# Side-chain replacements in a nanobody against an OmpR/PhoB-type domain

The target is an OmpR/PhoB-type domain-containing protein from Amycolatopsis.

Target sequence: MTQSVAVSIEPTVELTLALRVSTDSEHAATIAARLLESFEDTVGVTLTARTVQTGQVVELAGRRRSSESGPPLRIEPDSRRVLLRGEVLEFTRLEFDLLLFLSRNPDRVFDRITLMERVWGLSGGNVRTVDVHVRKIRGKLEPVLTPIATVRGVGYRFDGAGQVLIAD

Starting nanobody (numbered sequentially, as is the target): QVQLQESGGGLVQPGGSLRLSCAASGTIVSDTAMGWYRQAPGKERELVASISTSGRTYYAESVEGRFTISRDNVKNTLYLQMNSLKPEDTAMYYCRDQRENSWGQGTQVTVSS

Folding the sequences together gives this model.
């Protein structure tokens, strides 16, 4: 008796699903077709389908669904998590707050003084702290994404609006 | 100001290879995140490959294992080695300084028999 489920992205994992159905061959073909359809939009799944006469095994054959179903960057404000292509990344409180603030204000340039006030809550202090945090955020997202742009002589802008989902 | 100039495009048969170059000035390719993008007719521009300041690389799934991004810090040049080319790789290819959001003018790659 086989207990397997197939899901893959690089590296590839092969999972095998075997369905044992007591039915005629037309019903079995219908069941196989519906299984293939249910994974049609599933990212990273390659299916192989076949049937056997005596204990029908559906080896699902399908194309790997590699198109991402959503933006590669996900920011969860309530749980305070950042995910990149489904992997949870560790962010400090201030790295998270800076990323969230910029991502909520896309295409707007913020100078360092404004960022210190809006994110750190400080009217003074070392504005190089902003540069340090931008560098740390970049180190966690690159090379997959570079959503924070430097505007020379002015500050920073979030250019990644189409690449981020902010989910409450 | 950042200036990026792509070269190395051309016409190639399926299964062939090309090496694209992106000569940079006003930026240092090892001090920023660099990327190659492409745009086929009627399609949106898409990221093909990128490289971080530490040398970590990312590839779009459609080119993984066939394309290699690299840089030469002495020549201040970004490269894209494209092997096993397919007709689907036909596009205008652009170099980008991702942190400065600066683009080159592009080089055409055409894969056809």
């Amino acid at each position: 008796m086989t207990q397997s489920v197939a899901v893959s992205i690089e590296p590839t994992v092969e999972l095998t699903l075997a369905l044992r159905v007591s039915t005629d061959s037309e019903h079995a073909a219908t069941i196989a077709a519906r299984l293939l359809e249910s994974f049609e939009d599933t990212v990273g799944v390659t299916l192989t389908a076949r049937t056997v006469q005596t204990g029908q095994v559906v080896e699902l054959a399908g194309r790997r669904r590699s198109s991402e179903s959503g933006p590669p960057l996900r920011i969860e404000p309530d749980s305070r998590r950042v995910l990149l292509r489904g992997e949870v990344l560790e962010f400090t409180r201030l790295e998270f707050d800076l990323l969230l603030f910029l991502s909520r204000n896309p295409d707007r340039v913020f100078d360092r003084i404004t960022l210190m006030e809006r994110v750190w809550g400080l009217s003074g202090g070392n504005v190089r702290t902003v540069d340090v945090h931008v560098r740390k955020i970049r180190g966690k997202l690159e090379p997959v994404l570079t959503p924070i742009a430097t505007v020379r002589g002015v500050g920073y802008r979030f250019d990644g609006a189409g690449q981020v989902l902010i989910a409450d | 100001q950042v200036q990026l100039q792509e070269s190395g495009g051309g016409l190639v048969q399926p299964g062939g290879s090309l090496r694209l170059s992106c000569a940079a000035s006003g930026t240092i390719v090892s001090d920023t995140a660099m990327g190659w993008y492409r745009q086929a007719p009627g399609k949106e521009r898409e990221l093909v490959a990128s490289i971080s300041t530490s040398g970590r690389t990312y590839y779009a799934e459609s080119v993984e294992g066939r394309f290699t991004i690299s840089r030469d810090n002495v020549k201040n040049t970004l490269y894209l080695q494209m092997n096993s080319l397919k007709p689907e790789d036909t596009a205008m290819y652009y170099c980008r300084d991702q942190r400065e959001n600066s683009w080159g003018q592009g080089t055409q790659v055409t894969v056809s028999s």

All structures and outcomes here are computed predictions, and none has been measured experimentally.

## 1. p.Ser52Phe and p.Arg99Asp

With p.Ser52Phe and p.Arg99Asp, the mutant is likely a far poorer binder than the starting design, which remains the running best. No reliable complex emerges. Originally, Ser52 in CDR2 rests against target Glu142 and Pro143. Arg99 in CDR3 forms a salt bridge with Glu142 and a backbone hydrogen bond with Thr150, while lying against the like-charged Arg138. Phenylalanine may crowd the site, and aspartate may repel Glu142.

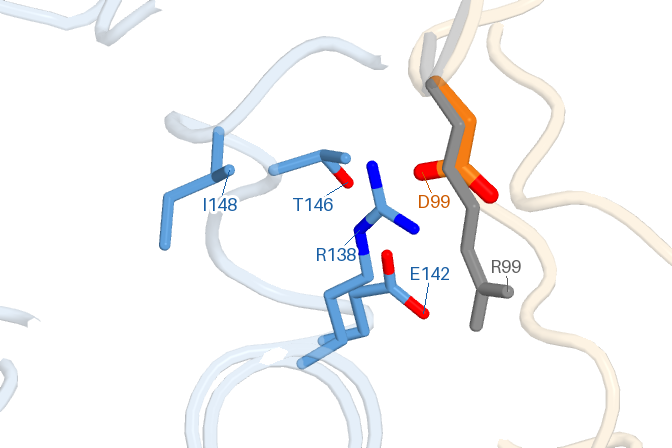
Close-up of p.Arg99Asp (old side chain gray, new orange) with target Arg138, Glu142, Thr146 and Ile148 (blue). Throughout, dashed lines are the polar contacts of just the one model drawn; a bond that most other predictions lack is treated as absent in the text.

## 2. p.Gly26Asp and p.Ser50Asn

Following p.Gly26Asp and p.Ser50Asn, the nanobody is predicted to bind much less tightly, and its placement becomes uncertain. In the running best, the backbone of Gly26 in CDR1 hydrogen-bonds to target Arg152, and Ser50 in CDR2 hydrogen-bonds to the backbone of Pro143. The larger asparagine may not fit where the serine hydroxyl does, although this pair cannot separate the effects.

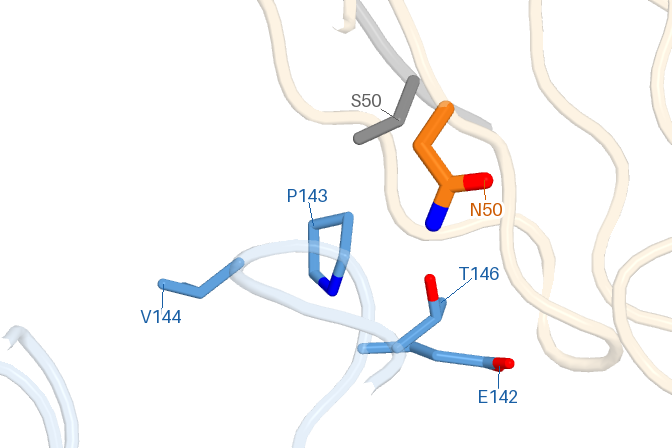
Close-up of p.Ser50Asn with target Glu142, Pro143, Val144 and Thr146.

## 3. p.Tyr58His and p.Arg99Ile

The predicted effect of p.Tyr58His and p.Arg99Ile is a large reduction in target engagement, with no dependable binding mode. Tyr58 in CDR2 ordinarily lies against target Arg85, Pro143 and Val144, and histidine offers a smaller, more polar ring. Isoleucine at 99 cannot make a polar contact with Glu142, which plausibly contributes to the loss.

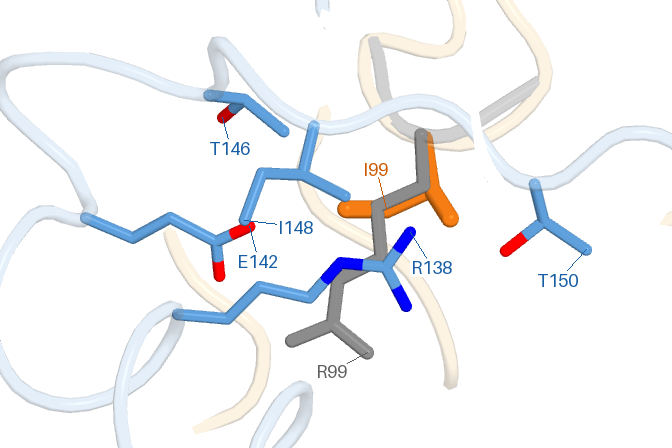
Close-up of p.Arg99Ile with target Arg138, Glu142 and Thr150.

## 4. p.Tyr58Leu and p.Arg99His

When p.Tyr58Leu and p.Arg99His enter the binder, predicted affinity rises, and this mutant becomes the running best. Leu58 retains only the contact with target Pro143. His99 gives up the salt bridge but hydrogen-bonds to and packs against both Arg138 and Glu142, keeping the backbone bond to Thr150. Binder Thr53 also gains a backbone hydrogen bond to Glu142.

Histidine is largely neutral and can both donate and accept hydrogen bonds, so it may suit these oppositely charged neighbors better than arginine. Its contribution is not isolated from that of Leu58.

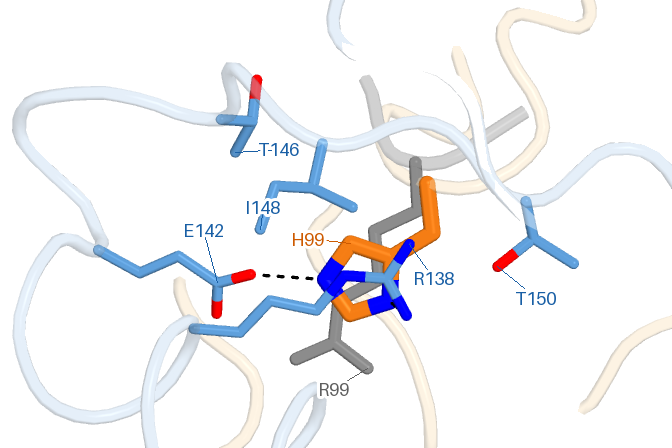
Close-up of p.Arg99His with target Arg138, Glu142 and Thr150.

## 5. p.Gly26Leu and p.Leu58Asp

Here p.Gly26Leu and p.Leu58Asp keep predicted binding about steady, and neither is carried forward. Asp58 still touches target Pro143 and adds a salt bridge with Arg85. However, binder position 26 loses its backbone bond to Arg152, and Thr53 loses its bond to Glu142. The gain and losses may cancel.

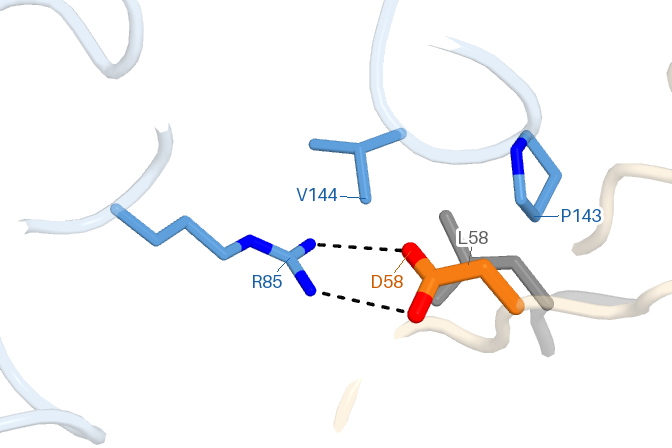
Close-up of p.Leu58Asp with target Arg85, Pro143 and Val144.

## 6. p.Ser50Arg and p.Leu58Ile

With p.Ser50Arg and p.Leu58Ile, the mutant is likely a much poorer binder than the running best, and it cannot be placed with confidence. Beforehand, Ser50 only grazes target Pro143 while Leu58 rests against it. A long, charged arginine may not fit there, and isoleucine's branch near the backbone could alter the packing.

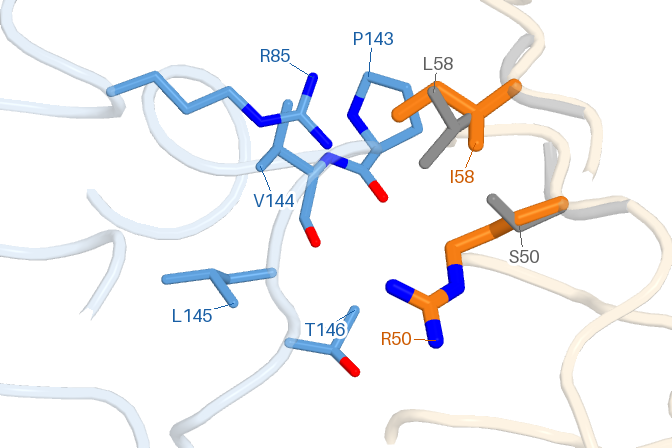
Close-up of p.Ser50Arg and p.Leu58Ile with target Arg85, Pro143, Val144 and Thr146.

## 7. p.Glu100Asp and p.Asn101Asp

Following p.Glu100Asp and p.Asn101Asp in CDR3, the nanobody is expected to bind far less tightly, with no well-defined complex. In the running best, Glu100 contacts target Thr150 and forms a salt bridge with Arg152, while Asn101 lightly touches Arg157 and Asp159. The first replacement shortens an acid but preserves its charge. The second adds negative charge near Asp159, a possible source of repulsion.

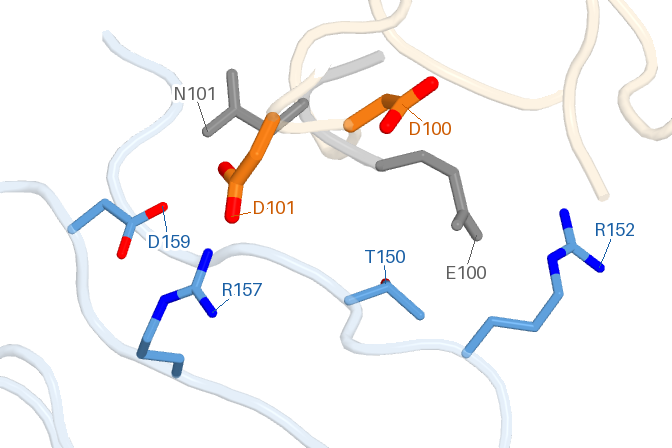
Close-up of p.Glu100Asp and p.Asn101Asp with target Thr150, Arg152, Arg157 and Asp159.

## 8. p.Ser52Thr and p.Leu58Phe

The modelled effect of p.Ser52Thr and p.Leu58Phe on target engagement is a steep decline, leaving the binding mode unresolved. Both original residues lie against target Pro143, and Ser52 also meets Glu142. Position 58 accommodates an aromatic tyrosine in the starting design, so suspicion leans toward threonine's extra methyl group in a possibly tight space.

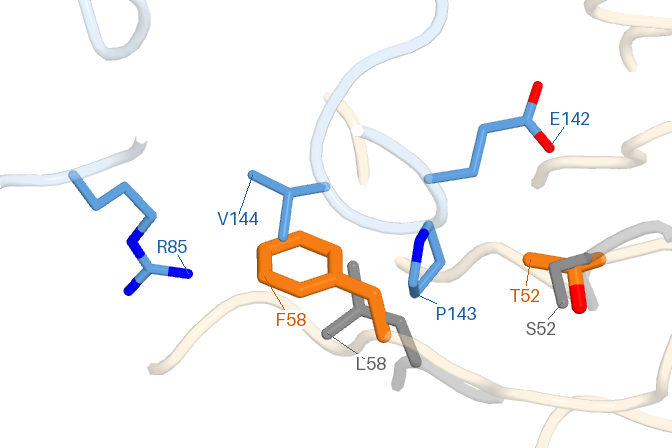
Close-up of p.Ser52Thr and p.Leu58Phe with target Arg85, Glu142, Pro143 and Val144.

## 9. p.Gln98Tyr and p.Glu100Asp

When p.Gln98Tyr and p.Glu100Asp are introduced, predicted affinity falls sharply, and no credible arrangement is found. Gln98 in CDR3 normally packs against target Thr146, where a rigid ring may fit less readily than a flexible chain. Shortening Glu100 could also disturb its pairing with Arg152.

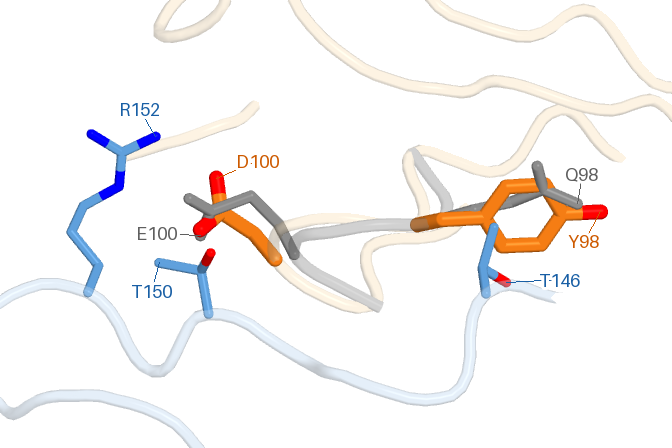
Close-up of p.Gln98Tyr and p.Glu100Asp with target Thr146, Thr150 and Arg152.

## 10. p.Ala33Arg and p.Asn101Pro

Here p.Ala33Arg and p.Asn101Pro greatly lower predicted binding, leaving the nanobody without a settled position. Ala33 in CDR1 sits against target Glu142. Arginine complements that charge but may need more room than is available. Proline restricts the CDR3 backbone and removes the amide near Arg157 and Asp159, so either replacement could be responsible.

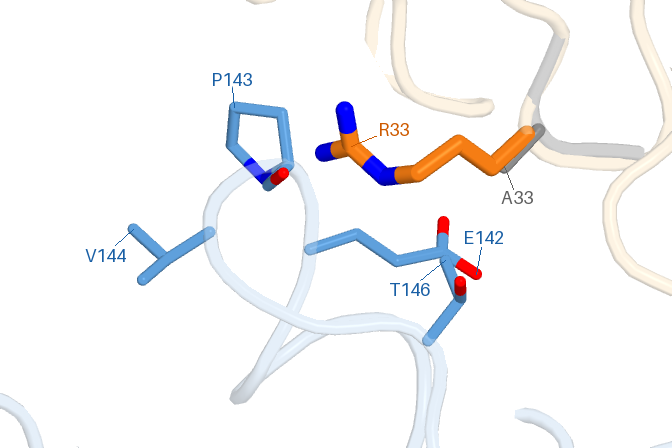
Close-up of p.Ala33Arg with target Glu142, Pro143, Val144 and Thr146.

## 11. p.Gln98Arg and p.Glu100Asp

With p.Gln98Arg and p.Glu100Asp, the mutant is likely a better binder than the running best and replaces it. Arg98 keeps the packing against target Thr146, bonds to that residue through its own backbone, and reaches the backbone of Pro143 with a hydrogen bond. Asp100 leaves Thr150 but preserves the salt bridge with Arg152. Binder Asp97 now also pairs with Arg152 and Val2 packs against it, while the Gly26 bond is lost.

A long, flexible hydrogen-bond donor appears to suit position 98. Because Asp100 is tolerated here, Asn101's replacement in mutant 7 and Tyr98 in mutant 9 become the likelier liabilities.

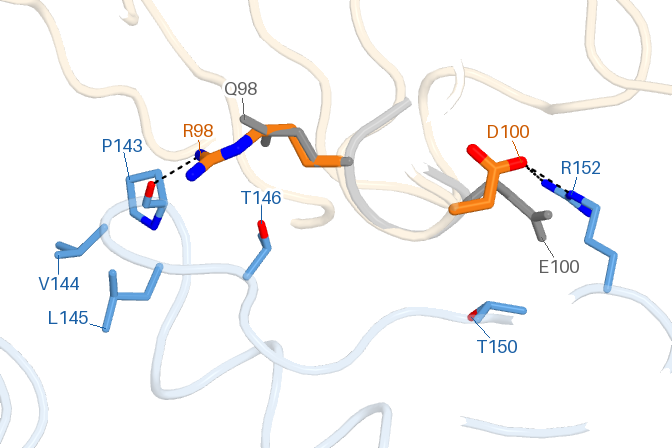
Close-up of p.Gln98Arg and p.Glu100Asp with target Pro143, Thr146, Thr150 and Arg152.

## 12. p.Leu58Lys and p.Asp100Glu

Following p.Leu58Lys and p.Asp100Glu, the nanobody is predicted to bind much more weakly, and no trustworthy complex forms. Lysine replaces the leucine on target Pro143 and brings positive charge near Arg85, which may repel it. Glutamate at 100 pairs with Arg152 in earlier designs and seems less suspect, although those designs lack Arg98.

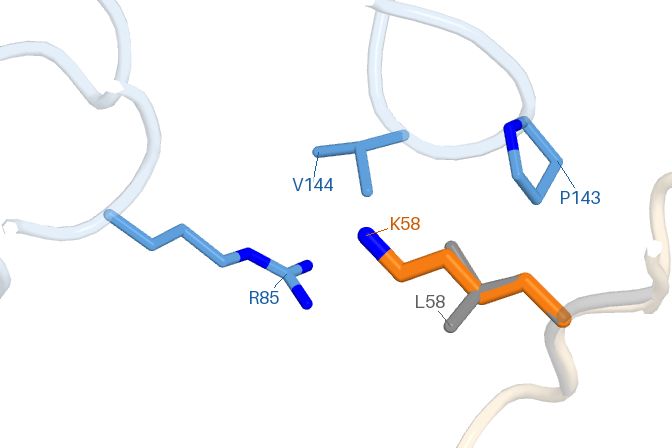
Close-up of p.Leu58Lys with target Arg85, Pro143 and Val144.

## 13. p.Ser52Asn and p.Arg98Phe

The computed effect of p.Ser52Asn and p.Arg98Phe is far weaker target engagement, with the nanobody's orientation uncertain. Phenylalanine cannot reproduce the hydrogen bond from Arg98 to the backbone of target Pro143, and its ring may fit poorly by Thr146, as suspected for tyrosine. Asparagine also adds bulk where Ser52 meets Glu142 and Pro143.

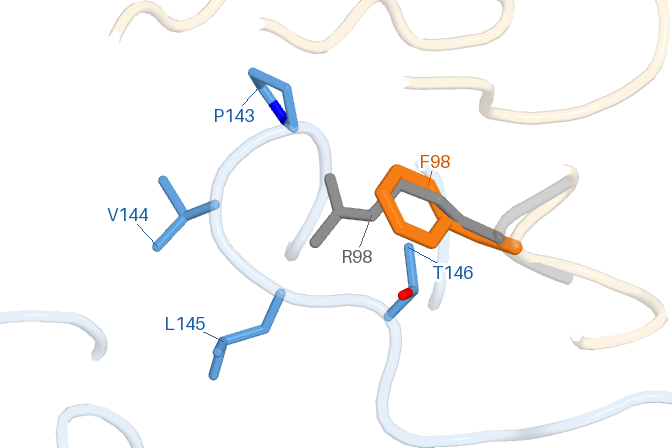
Close-up of p.Arg98Phe with target Pro143, Val144, Leu145 and Thr146.

## 14. p.Gly26Pro and p.Ser52Thr

When p.Gly26Pro and p.Ser52Thr are placed in the binder, expected affinity drops steeply, and the complex is poorly defined. Gly26 has only marginal contact with target Arg152 at this stage, but proline could distort CDR1. Thr52 again accompanies a large loss, consistent with limited room beside Glu142 and Pro143.

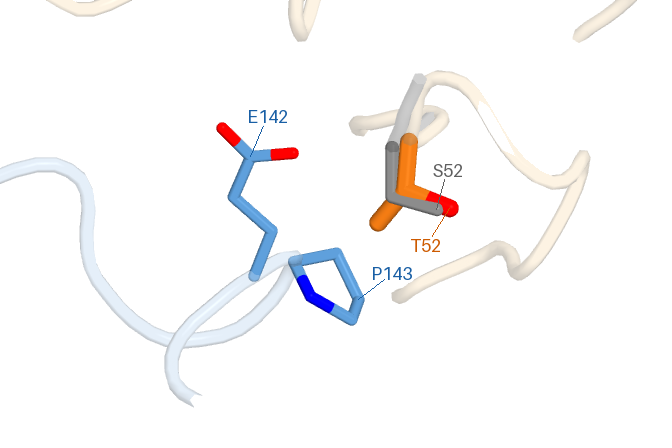
Close-up of p.Ser52Thr with target Glu142 and Pro143.

## 15. p.Gly26Asp and p.Ser54Asp

Here p.Gly26Asp and p.Ser54Asp raise predicted binding, and both pass into the running best. The contacts do not explain the gain. Asp26, like glycine, only brushes target Arg152, and position 54 in CDR2 makes no consistent contact before or after. Binder Val2 and His99 even lose their packing against Arg152 and Glu142, respectively.

Longer-range attraction to the target's arginines is one possibility. The tolerance of Asp26 also points toward Asn50 as the problem in mutant 2.

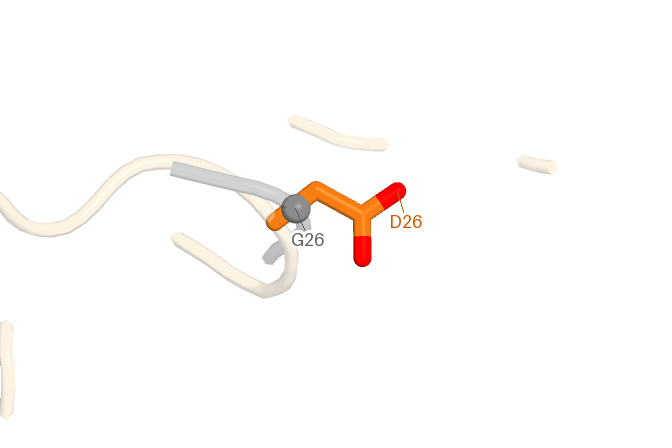
Close-up of p.Gly26Asp, with no target residue near enough to be drawn.

## 16. p.Asp26Leu and p.Asn101Asp

With p.Asp26Leu and p.Asn101Asp, the mutant is likely a far poorer binder than the running best, and it lacks a convincing placement. Asp26 is peripheral, and mutant 5 tolerates leucine there. Asn101, however, hydrogen-bonds to target Asp159 in the running best. Aspartate would exchange that donor for a like charge, the repulsion also suspected in mutant 7.

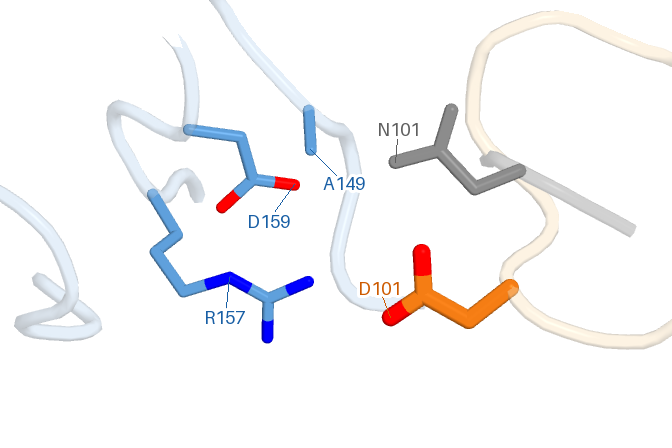
Close-up of p.Asn101Asp with target Ala149, Arg157 and Asp159.

## 17. p.Thr53Tyr and p.His99Leu

Following p.Thr53Tyr and p.His99Leu, the nanobody is expected to bind much less tightly, with no reliable binding mode. In the running best, Thr53 in CDR2 hydrogen-bonds to target Glu142 through both backbone and side chain, and His99 bonds to Arg138 and Glu142. Tyrosine moves the hydroxyl far outward, and leucine has no polar group, so both may deprive Glu142 of partners.

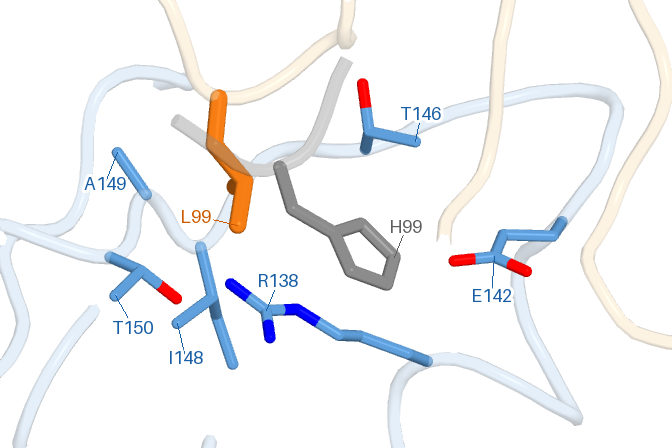
Close-up of p.His99Leu with target Arg138, Glu142 and Thr150.

## Final design and target preferences

The best design overall is mutant 15, which carries p.Gly26Asp, p.Ser54Asp, p.Tyr58Leu, p.Gln98Arg, p.Arg99His and p.Glu100Asp. It is predicted to bind far better than the starting design, with a confidently modelled interface.

Final sequence: QVQLQESGGGLVQPGGSLRLSCAASDTIVSDTAMGWYRQAPGKERELVASISTDGRTLYAESVEGRFTISRDNVKNTLYLQMNSLKPEDTAMYYCRDRHDNSWGQGTQVTVSS

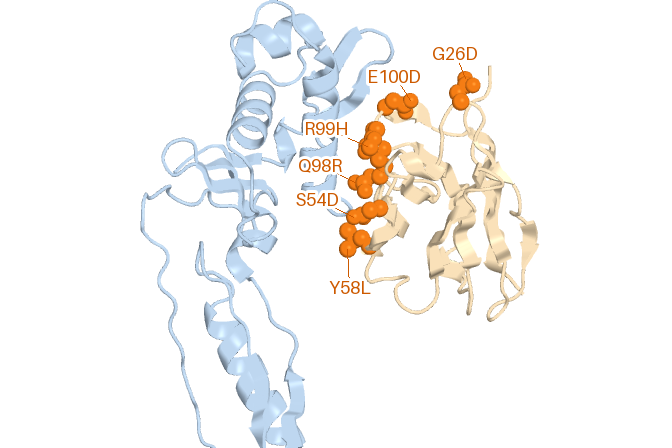
The whole final complex, with the target pale blue, the binder pale orange and the side chains that differ from the start as orange spheres.

Because replacements come in pairs, the preferences at single positions are inferences. Around target Glu142 and Pro143, the predictions favor small binder residues at Ala33, Ser50 and Ser52, a short hydroxyl side chain at Thr53, and leucine at 58 against Pro143 and Val144. Binder Arg56, unchanged throughout, hydrogen-bonds to the backbone of Gly139 and Glu142.

In CDR3, they favor a flexible donor at Arg98 for the Pro143 backbone and a polar His99 between Arg138 and Glu142. Acids at 97 and 100 pair with target Arg152, and a neutral amide at Asn101 serves Asp159. Aspartates at 26 and 54 are favored together, for reasons that remain unclear.

The predictions argue against added bulk at binder positions 33, 50, 52 and 53, aromatic rings at 98, and aliphatic or acidic residues at 99. They also disfavor proline at 26 or 101, and like charges that face each other, such as lysine at 58 near target Arg85 or aspartate at 101 near Asp159.